Recognition of a DUF2442 protein by an antibody Fv

A phenylalanine on a loop marked one side of this site on a bacterial DUF2442 domain-containing protein. The site also took in a run of acidic residues and a second loop bearing a leucine and a threonine.

Target sequence: MIISPKKVWFDEDSMWVGLNDARVIGVPLAWFPRLLNATVAERERFELSAFGIHWEHLDEDISVEGLLAGQGDLTRTPIKVA

Starting Fv: VH: QVQLQQSGAELVRPGTSVKISCKASGYTFTNKAIGWVKQRPGHGLEWIGDIDPLNGRINYNEKFKGKATLTADTSSSTAYMQLSSLTSEDSAVYFCATGRRRLRYWGQGTTLTVSS VL: DIQMTQSSSSFSVSLGDRTTITCKASEDISGYVAWFQQKPGNAPRLLISGASTLQTGVPSRFSGSGSGKDYTLSITSLQTEDVATYYCQQTAKLPLTFGGGTKLEIK

Here is the predicted structure of the unmutated complex.
Amino acid sequence: MIISPKKVWFDEDSMWVGLNDARVIGVPLAWFPRLLNATVAERERFELSAFGIHWEHLDEDISVEGLLAGQGDLTRTPIKVA
Amino acid sequence: QVQLQQSGAELVRPGTSVKISCKASGYTFTNKAIGWVKQRPGHGLEWIGDIDPLNGRINYNEKFKGKATLTADTSSSTAYMQLSSLTSEDSAVYFCATGRRRLRYWGQGTTLTVSS
Amino acid sequence: DIQMTQSSSSFSVSLGDRTTITCKASEDISGYVAWFQQKPGNAPRLLISGASTLQTGVPSRFSGSGSGKDYTLSITSLQTEDVATYYCQQTAKLPLTFGGGTKLEIK
């Protein structure tokens, strides 16, 4: 069974992902600059897949497997969270 | 409808520079990065780098640092790649494409021929 | 750098058959894989992202799967318009890298 996202929500500085195995993971928005700089409405326009979370409009794709391994966006230098 | 229109084919001499343009339309230019890809027979596809027009952030493949310079002009919705100190190894088709992890929309390609 | 290896440079396949193309990464890429189709004279076309997410407008006979280092593109019921070269790409970390390509031909 592939561990996939079931639910995604945000607070002021974090993204939270509920998984199909009932775990919840939280990661800093600063790991993903396109999410950090997006409006609330833009962040909430995502699609879920077995792989992860996708924002067509923001050009962002996030792997659940990657999040579980503690990975941020390895295609850019991470923005440090204060 | 998203389109990327690249400048036309170039025939240039070794040691010169060339600037290839990639004009975007059909979407908000600052919403997507523009990536650049080199294709040469026998060498497949090589990622050169990308530029994020929202904040000006640029990533280069180390192999192309010093060779390629990426810029973007938000007022004209155009990305540019300058290739310097050209040699025959730079003869290739160069593509621009929208995105970082999903190179969804591609330009038609620009053929560069470097010959003496 | 992450190397992406496509073990076959070409296949000859009959119309209507199922075909798989494989791609192996030199390290774990966490499902960050894209697949492209390219026909001569054209730009590559994105088929699959995130290992398995089919792009809008791509026929459902295409599918992707895999995890860790090992990924596949499958084409069920091969059609004549599927004759092309197929590339995998890892999008996990910089520099982004492509496989060497697999050319499909019709027997």
């Amino acid at each position: 069974m592939i561990i996939s996202p079931k639910k995604v929500w945000f607070d002021e500085d974090s993204m939270w992902v509920g998984l199909n195995d009932a775990r919840v993971i939280g990661v800093p928005l600063a790991w993903f600059p396109r999410l950090l700089n997006a409006t609330v409405a833009e962040r909430e326009r995502f699609e879920l897949s077995a792989f992860g979370i996708h924002w067509e409009h923001l050009d962002e794709d996030i792997s659940v497997e990657g999040l579980l391994a503690g990975q941020g966006d390895l295609t850019r230098t991470p923005i440090k969270v204060a | 409808q998203v389109q990327l229109q690249q400048s036309g084919a170039e025939l240039v001499r070794p040691g010169t520079s060339v600037k290839i343009s990639c004009k975007a339309s059909g979407y908000t230019f600052t919403n997507k990065a523009i990536g650049w890809v080199k294709q040469r027979p026998g060498h497949g596809l090589e990622w050169i780098g990308d530029i994020d027009p929202l904040n000006g952030r640029i990533n280069y493949n180390e192999k192309f640092k010093g060779k390629a310079t990426l810029t973007a002009d938000t007022s004209s919705s155009t990305a540019y790649m300058q290739l310097s100190s050209l040699t025959s190894e730079d003869s290739a088709v160069y593509f621009c494409a929208t995105g970082r992890r999903r190179l969804r929309y591609w330009g038609q390609g620009t053929t560069l021929t470097v010959s003496s | 750098d992450i190397q992406m290896t496509q073990s076959s440079s070409s296949f000859s396949v009959s119309l209507g058959d199922r075909t798989t193309i494989t791609c192996k990464a030199s390290e774990d890429i966490s499902g960050y894989v894209a697949w492209f189709q390219q026909k001569p004279g054209n730009a590559p076309r994105l088929l699959i992202s995130g290992a398995s997410t089919l792009q809008t407008g791509v026929p459902s006979r295409f599918s992707g799967s895999g995890s860790g280092k090992d990924y596949t593109l499958s084409i069920t019921s091969l059609q004549t318009e599927d004759v092309a070269t197929y590339y995998c790409q890892q999008t996990a970390k910089l520099p982004l890298t492509f496989g060497g390509g697999t050319k499909l031909e019709i027997k």

Every structure and every verdict on binding here came from computation, not experiment. Numbering is sequential along each chain rather than by an antibody scheme. Binder residues are marked VH or VL, and unmarked residues belong to the target.

At the outset, VH Arg100, Arg101 and Arg102 formed salt bridges with Glu56, Glu60, Asp61 and Asp73, while VL lay against Phe51, Ile62, Ser63, Glu65, Leu74 and Thr75. Each variant was made from, and compared with, the best design so far, called the reference.

1. In comparison to the reference, the binder carrying VL Tyr32Phe showed a large loss of predicted affinity. This CDR-L1 tyrosine had packed against Phe51, Ile62 and Ser63 and hydrogen-bonded to the Ser63 backbone. Without its hydroxyl, the Fv could not be placed reliably on the target, suggesting that the bond anchored the ring.

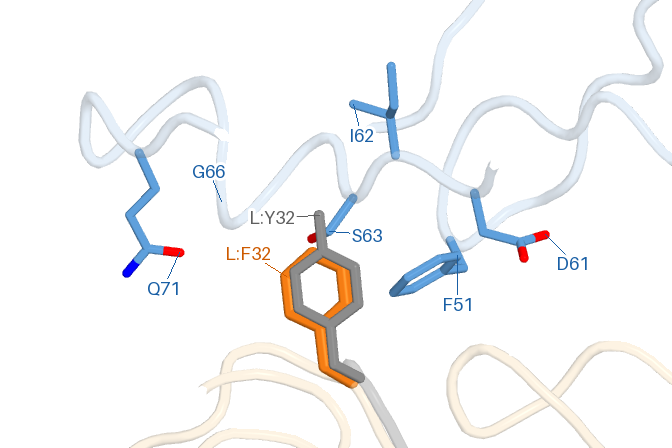
VL Tyr32Phe overlaid on the earlier pose near Phe51, Ile62 and Ser63, with the old side chain gray, the new one orange and target residues blue. Throughout, dashed lines are the polar contacts of just the one model drawn; only those that persist from model to model count as bonds in the text.

2. It seemed that VL Ser30Leu left predicted affinity about where it was. Leucine kept this CDR-L1 position's backbone hydrogen bond to Ser63 and its contact with Glu65, and also reached Gly66. Polar contacts shifted around VH Lys32, and VH Arg100 and Arg101 loosened their hold on Asp59 and Asp61, perhaps offsetting the added packing. The mutation was not kept.

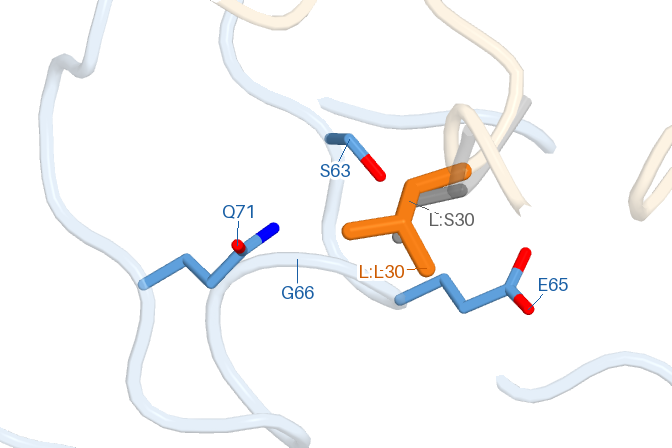
VL Ser30Leu beside Ser63, Glu65 and Gly66.

3. VL Gly50Arg was expected to come out far behind the reference if tested. The CDR-L2 glycine had only grazed Phe51, and the arginine variant yielded no dependable model of the complex. A long, charged side chain was probably hard to accommodate beside that nonpolar ring.

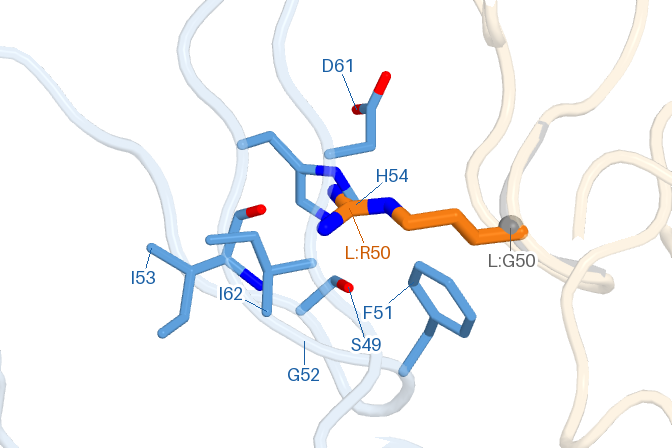
VL Gly50Arg overlaid on the earlier pose near Phe51, His54 and Asp61.

4. In simulations of the complex, the VL Leu94Tyr variant was predicted to bind more favorably than the reference. The CDR-L3 leucine had touched Thr75, whereas tyrosine covered Leu74 as well. VH Arg100 and Arg101 also settled against Leu74, although the former lost its bonds to Asp73 and Thr75. Fuller burial of the target's leucine plausibly explained the gain, and this variant became the reference.

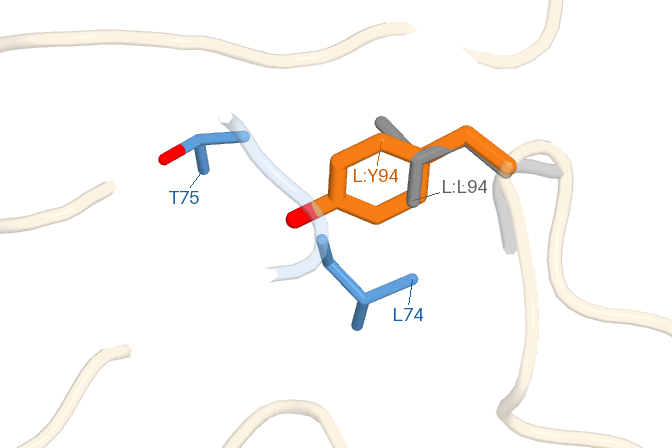
VL Leu94Tyr beside Leu74 and Thr75.

5. The binder bearing VL Gly50Asp was predicted to engage the target far less tightly than the reference did. Glycine's glancing contact with Phe51 gave way to a complex with no trustworthy arrangement. Since both charges had now fared badly here, the cost of stripping water from a charged group was a possible cause.

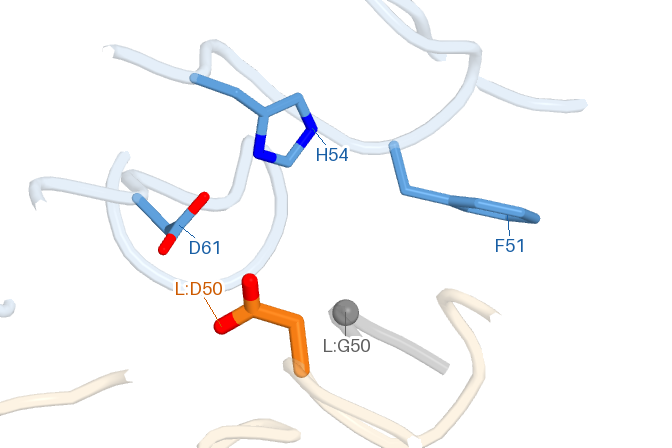
VL Gly50Asp with Phe51, His54 and Asp61.

6. Relative to the reference, VL Tyr94Met brought a loss of computed affinity. Methionine still touched Leu74 and Thr75, but VH Arg100 no longer packed on Leu74, and a new hydrogen bond from VH Arg102 to the Trp55 backbone did not compensate. A flexible chain may have supported this patch less well than tyrosine did.

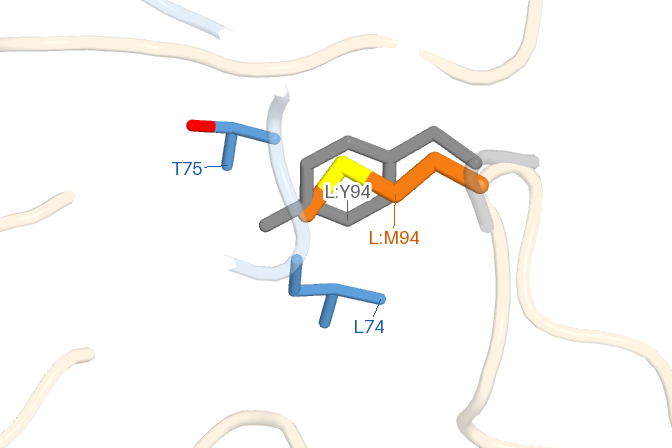
VL Tyr94Met beside Leu74 and Thr75.

7. VL Ser30Leu, now alongside VL Tyr94, appeared to leave predicted affinity higher. Leucine gave up a hydrogen bond that serine had made to Gln71 in this reference, but held the Ser63 backbone bond and spread across Glu65, Gly66, Ala69 and Gln71. VH Arg100 regained salt bridges with Glu60 and Asp73, while VL Tyr94 slipped off Thr75. The broader packing may explain why a previously neutral mutation now helped. It was carried forward.

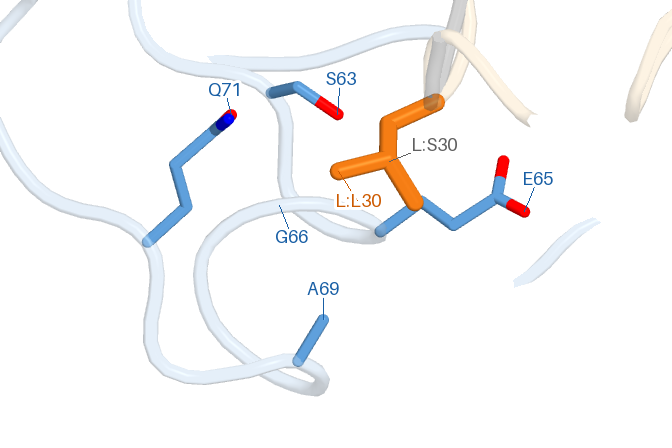
VL Ser30Leu with Ser63, Glu65, Gly66, Ala69 and Gln71.

8. Put to the test, VL Tyr94Phe would be expected to fall behind the reference. Phenylalanine touched Thr75 as well as Leu74, yet the salt bridges from VH Lys32 to Glu56 and VH Arg100 to Glu60 disappeared, as did the VH Ala33 bond to Asp59. The hydroxyl seemed to matter, though the local contacts did not reveal why.

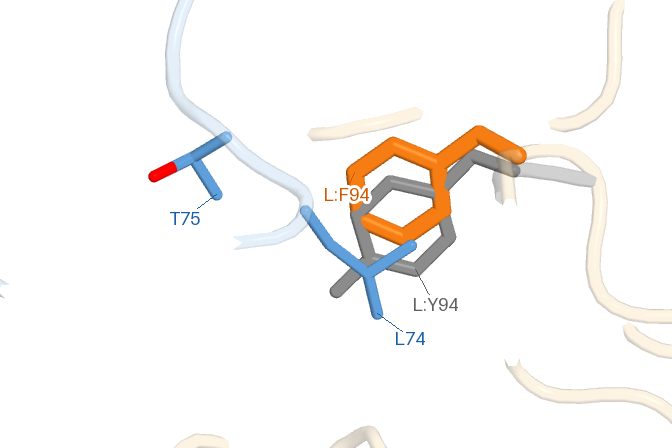
VL Tyr94Phe beside Leu74 and Thr75.

9. Modelled on the current reference, the VL Gly50Asp variant was expected to bind far less favorably. Once again, replacing the glycine at the edge of Phe51 left no credible pose. The mutations adopted in CDR-L1 and CDR-L3 had evidently not made a carboxylate acceptable here.

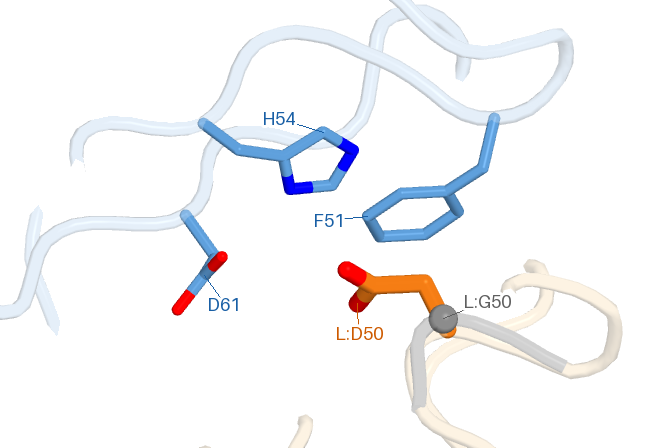
VL Gly50Asp overlaid on the earlier pose near Phe51, His54 and Asp61.

10. The binder bearing VL Gly31Thr was predicted to engage the target more tightly than the reference did. This CDR-L1 glycine had scarcely reached Phe51 and Glu65; threonine packed against both and hydrogen-bonded to Ser63. VL Ala51 also met Phe51, while VL Tyr32 shifted from that ring toward Ile62. A small side chain offering both a methyl and a hydroxyl apparently suited this partly polar gap. The variant became the reference.

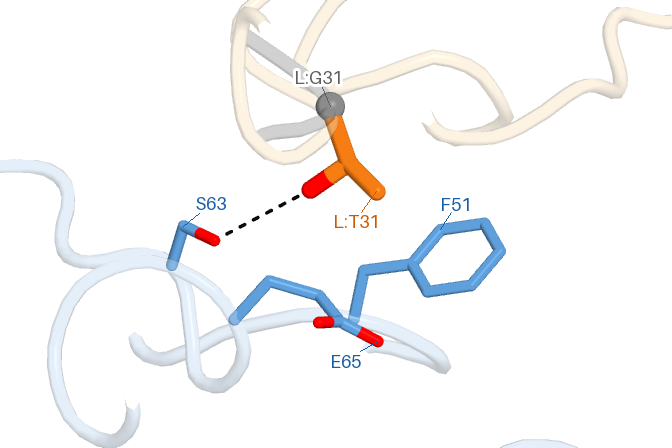
VL Gly31Thr among Phe51, Ser63 and Glu65.

11. Compared with the reference, the binder carrying VH Lys32Tyr suffered a large predicted loss of affinity. The CDR-H1 lysine had formed a salt bridge and a hydrogen bond with Glu56 and rested against Asp59. With tyrosine, the binding mode was uncertain, probably because a bulky neutral ring could not replace a flexible cation among these acids.

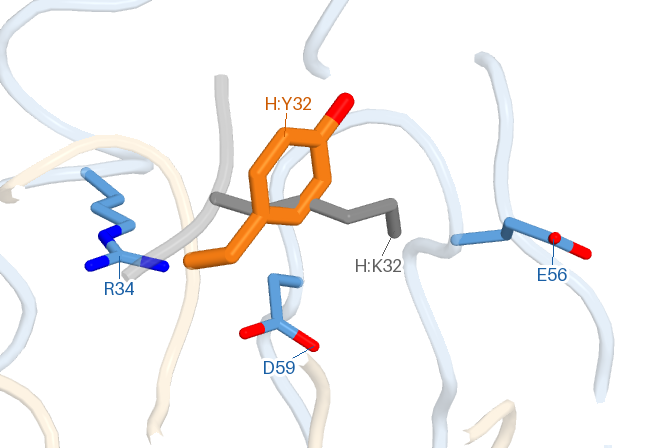
VH Lys32Tyr with Arg34, Glu56 and Asp59.

12. VL Tyr32Asn seemed to leave computed affinity far lower. Tyrosine's packing on Ile62 and Ser63 and its bond to the Ser63 backbone gave way to an unresolved pose. Asparagine can form hydrogen bonds but is much shorter, so this position likely needed the ring and hydroxyl together.

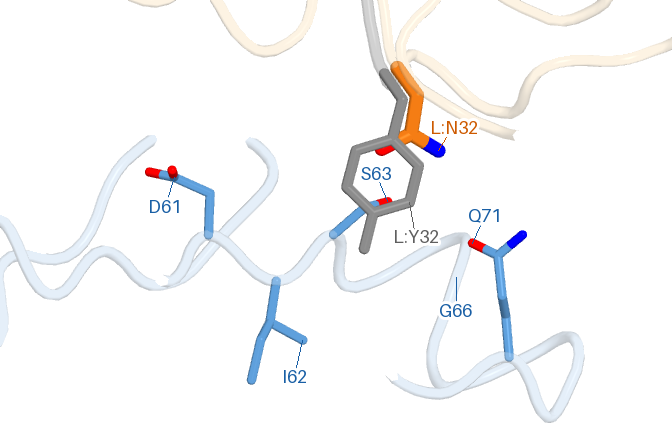
VL Tyr32Asn overlaid on the earlier pose near Ile62 and Ser63.

13. VH Ala33His was predicted to come out roughly level with the reference in a test. Histidine preserved this CDR-H1 position's backbone bond to Asp59 and added a side-chain bond to the same residue. VH Arg100, however, lost its bond to the Asp59 backbone while gaining contact with Leu74. The exchange apparently balanced, and alanine stayed.

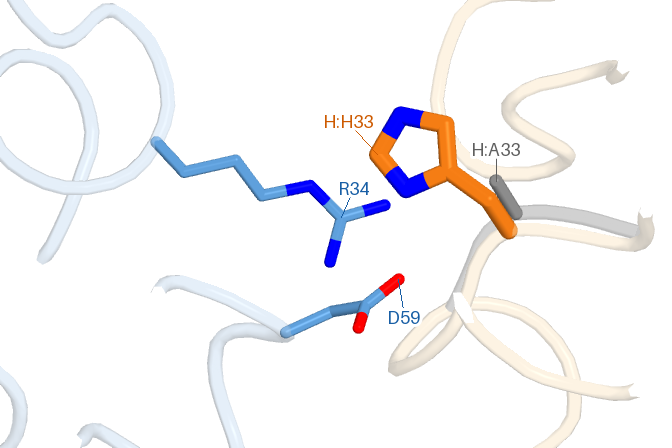
VH Ala33His beside Arg34 and Asp59.

14. In simulations based on the current reference, the VL Tyr32Phe variant was computed to bind far less favorably. As before, no convincing pose survived removal of the hydroxyl that bonded to the Ser63 backbone. The added packing from VL Leu30 and Thr31 did not appear to make that bond dispensable.

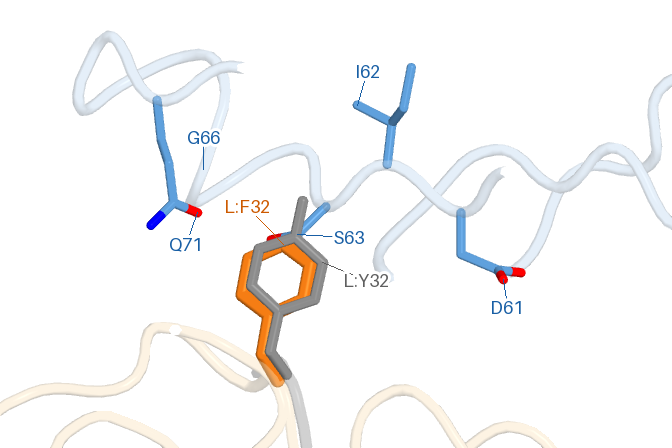
VL Tyr32Phe overlaid on the earlier pose near Ile62, Ser63 and Gln71.

15. The binder bearing VL Ser52Asp was computed to hold the target less tightly than the reference did. Aspartate retained the CDR-L2 serine's contact with Phe51 and added hydrogen bonds to Ser49 and the backbone of Ala50 and Phe51. Elsewhere, VH Lys32 switched its salt bridge from Glu56 to Asp59, and VH Ala33 and Arg100 lost hydrogen bonds to Asp59. The local gains may have come at the expense of the VH fit.

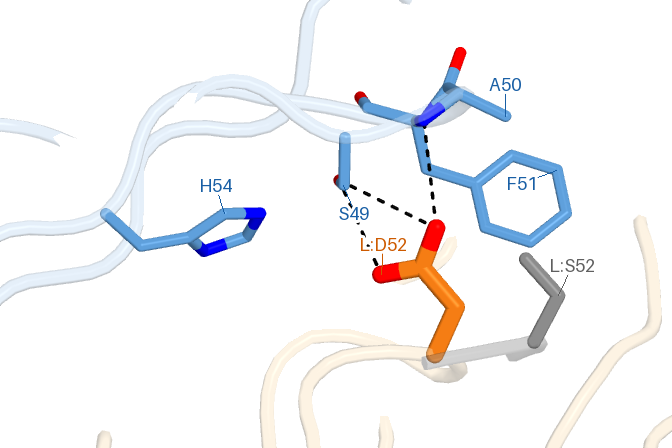
VL Ser52Asp with Ser49, Ala50 and Phe51.

16. Against the reference, VL Gly50Asn showed essentially no change in predicted affinity. Where glycine had only brushed Phe51, asparagine packed on Phe51 and His54, and VL Thr53 reached Ser49. The new contacts brought no evident benefit, so glycine stayed. Because asparagine is close to aspartate in size, the result pointed to charge as the problem with aspartate here.

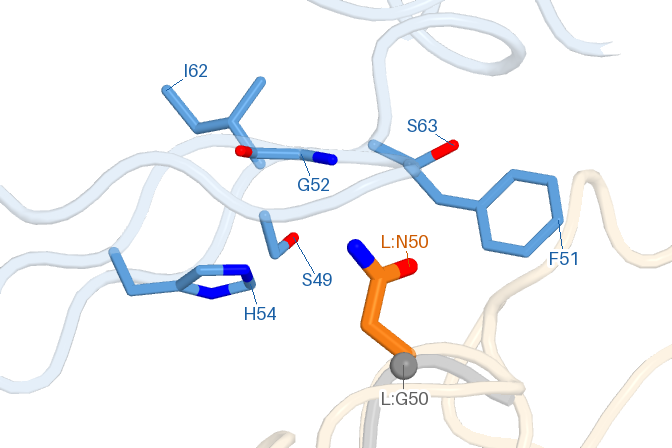
VL Gly50Asn with Ser49, Phe51 and His54.

The best design overall carried VL Ser30Leu+Gly31Thr+Leu94Tyr, with VH unchanged. It was predicted to bind far better than the starting Fv, and its interface was modelled with confidence.

Final Fv: VH: QVQLQQSGAELVRPGTSVKISCKASGYTFTNKAIGWVKQRPGHGLEWIGDIDPLNGRINYNEKFKGKATLTADTSSSTAYMQLSSLTSEDSAVYFCATGRRRLRYWGQGTTLTVSS VL: DIQMTQSSSSFSVSLGDRTTITCKASEDILTYVAWFQQKPGNAPRLLISGASTLQTGVPSRFSGSGSGKDYTLSITSLQTEDVATYYCQQTAKYPLTFGGGTKLEIK

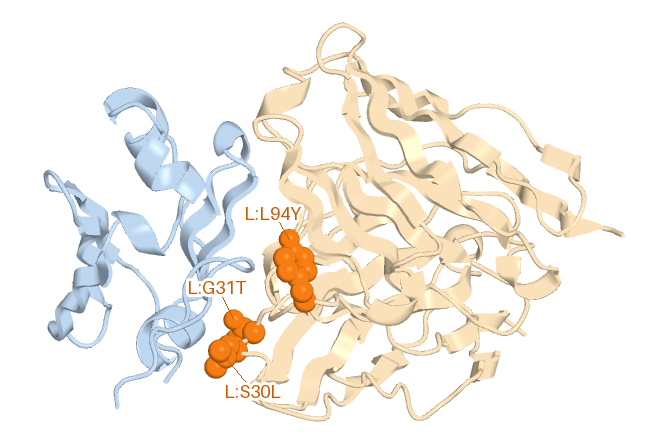
The final complex, with the target pale blue, the binder pale orange and the side chains that differ from the start as orange spheres.

For this target, the predictions favored a cationic VH face paired with a closely packed, neutral VL patch. VH Lys32 and the CDR-H3 arginines met Glu56, Glu60, Asp61 and Asp73, although only the lysine was probed by mutation. Around Ser63, the preferred residues were tyrosine at VL 32 to bond with the target backbone, a small hydroxyl-bearing threonine at VL 31, and leucine at VL 30 to cover Glu65, Gly66 and Ala69. That leucine helped only once VL 94 was tyrosine, which suited Leu74 better than leucine, methionine or phenylalanine did.

The models argued against giving up either tyrosine hydroxyl, exchanging VH Lys32 for tyrosine, or placing a charge at VL 50 or an aspartate at VL 52, both beside Phe51. Extra contacts alone, as with VH His33 and VL Asn50, did not raise predicted affinity.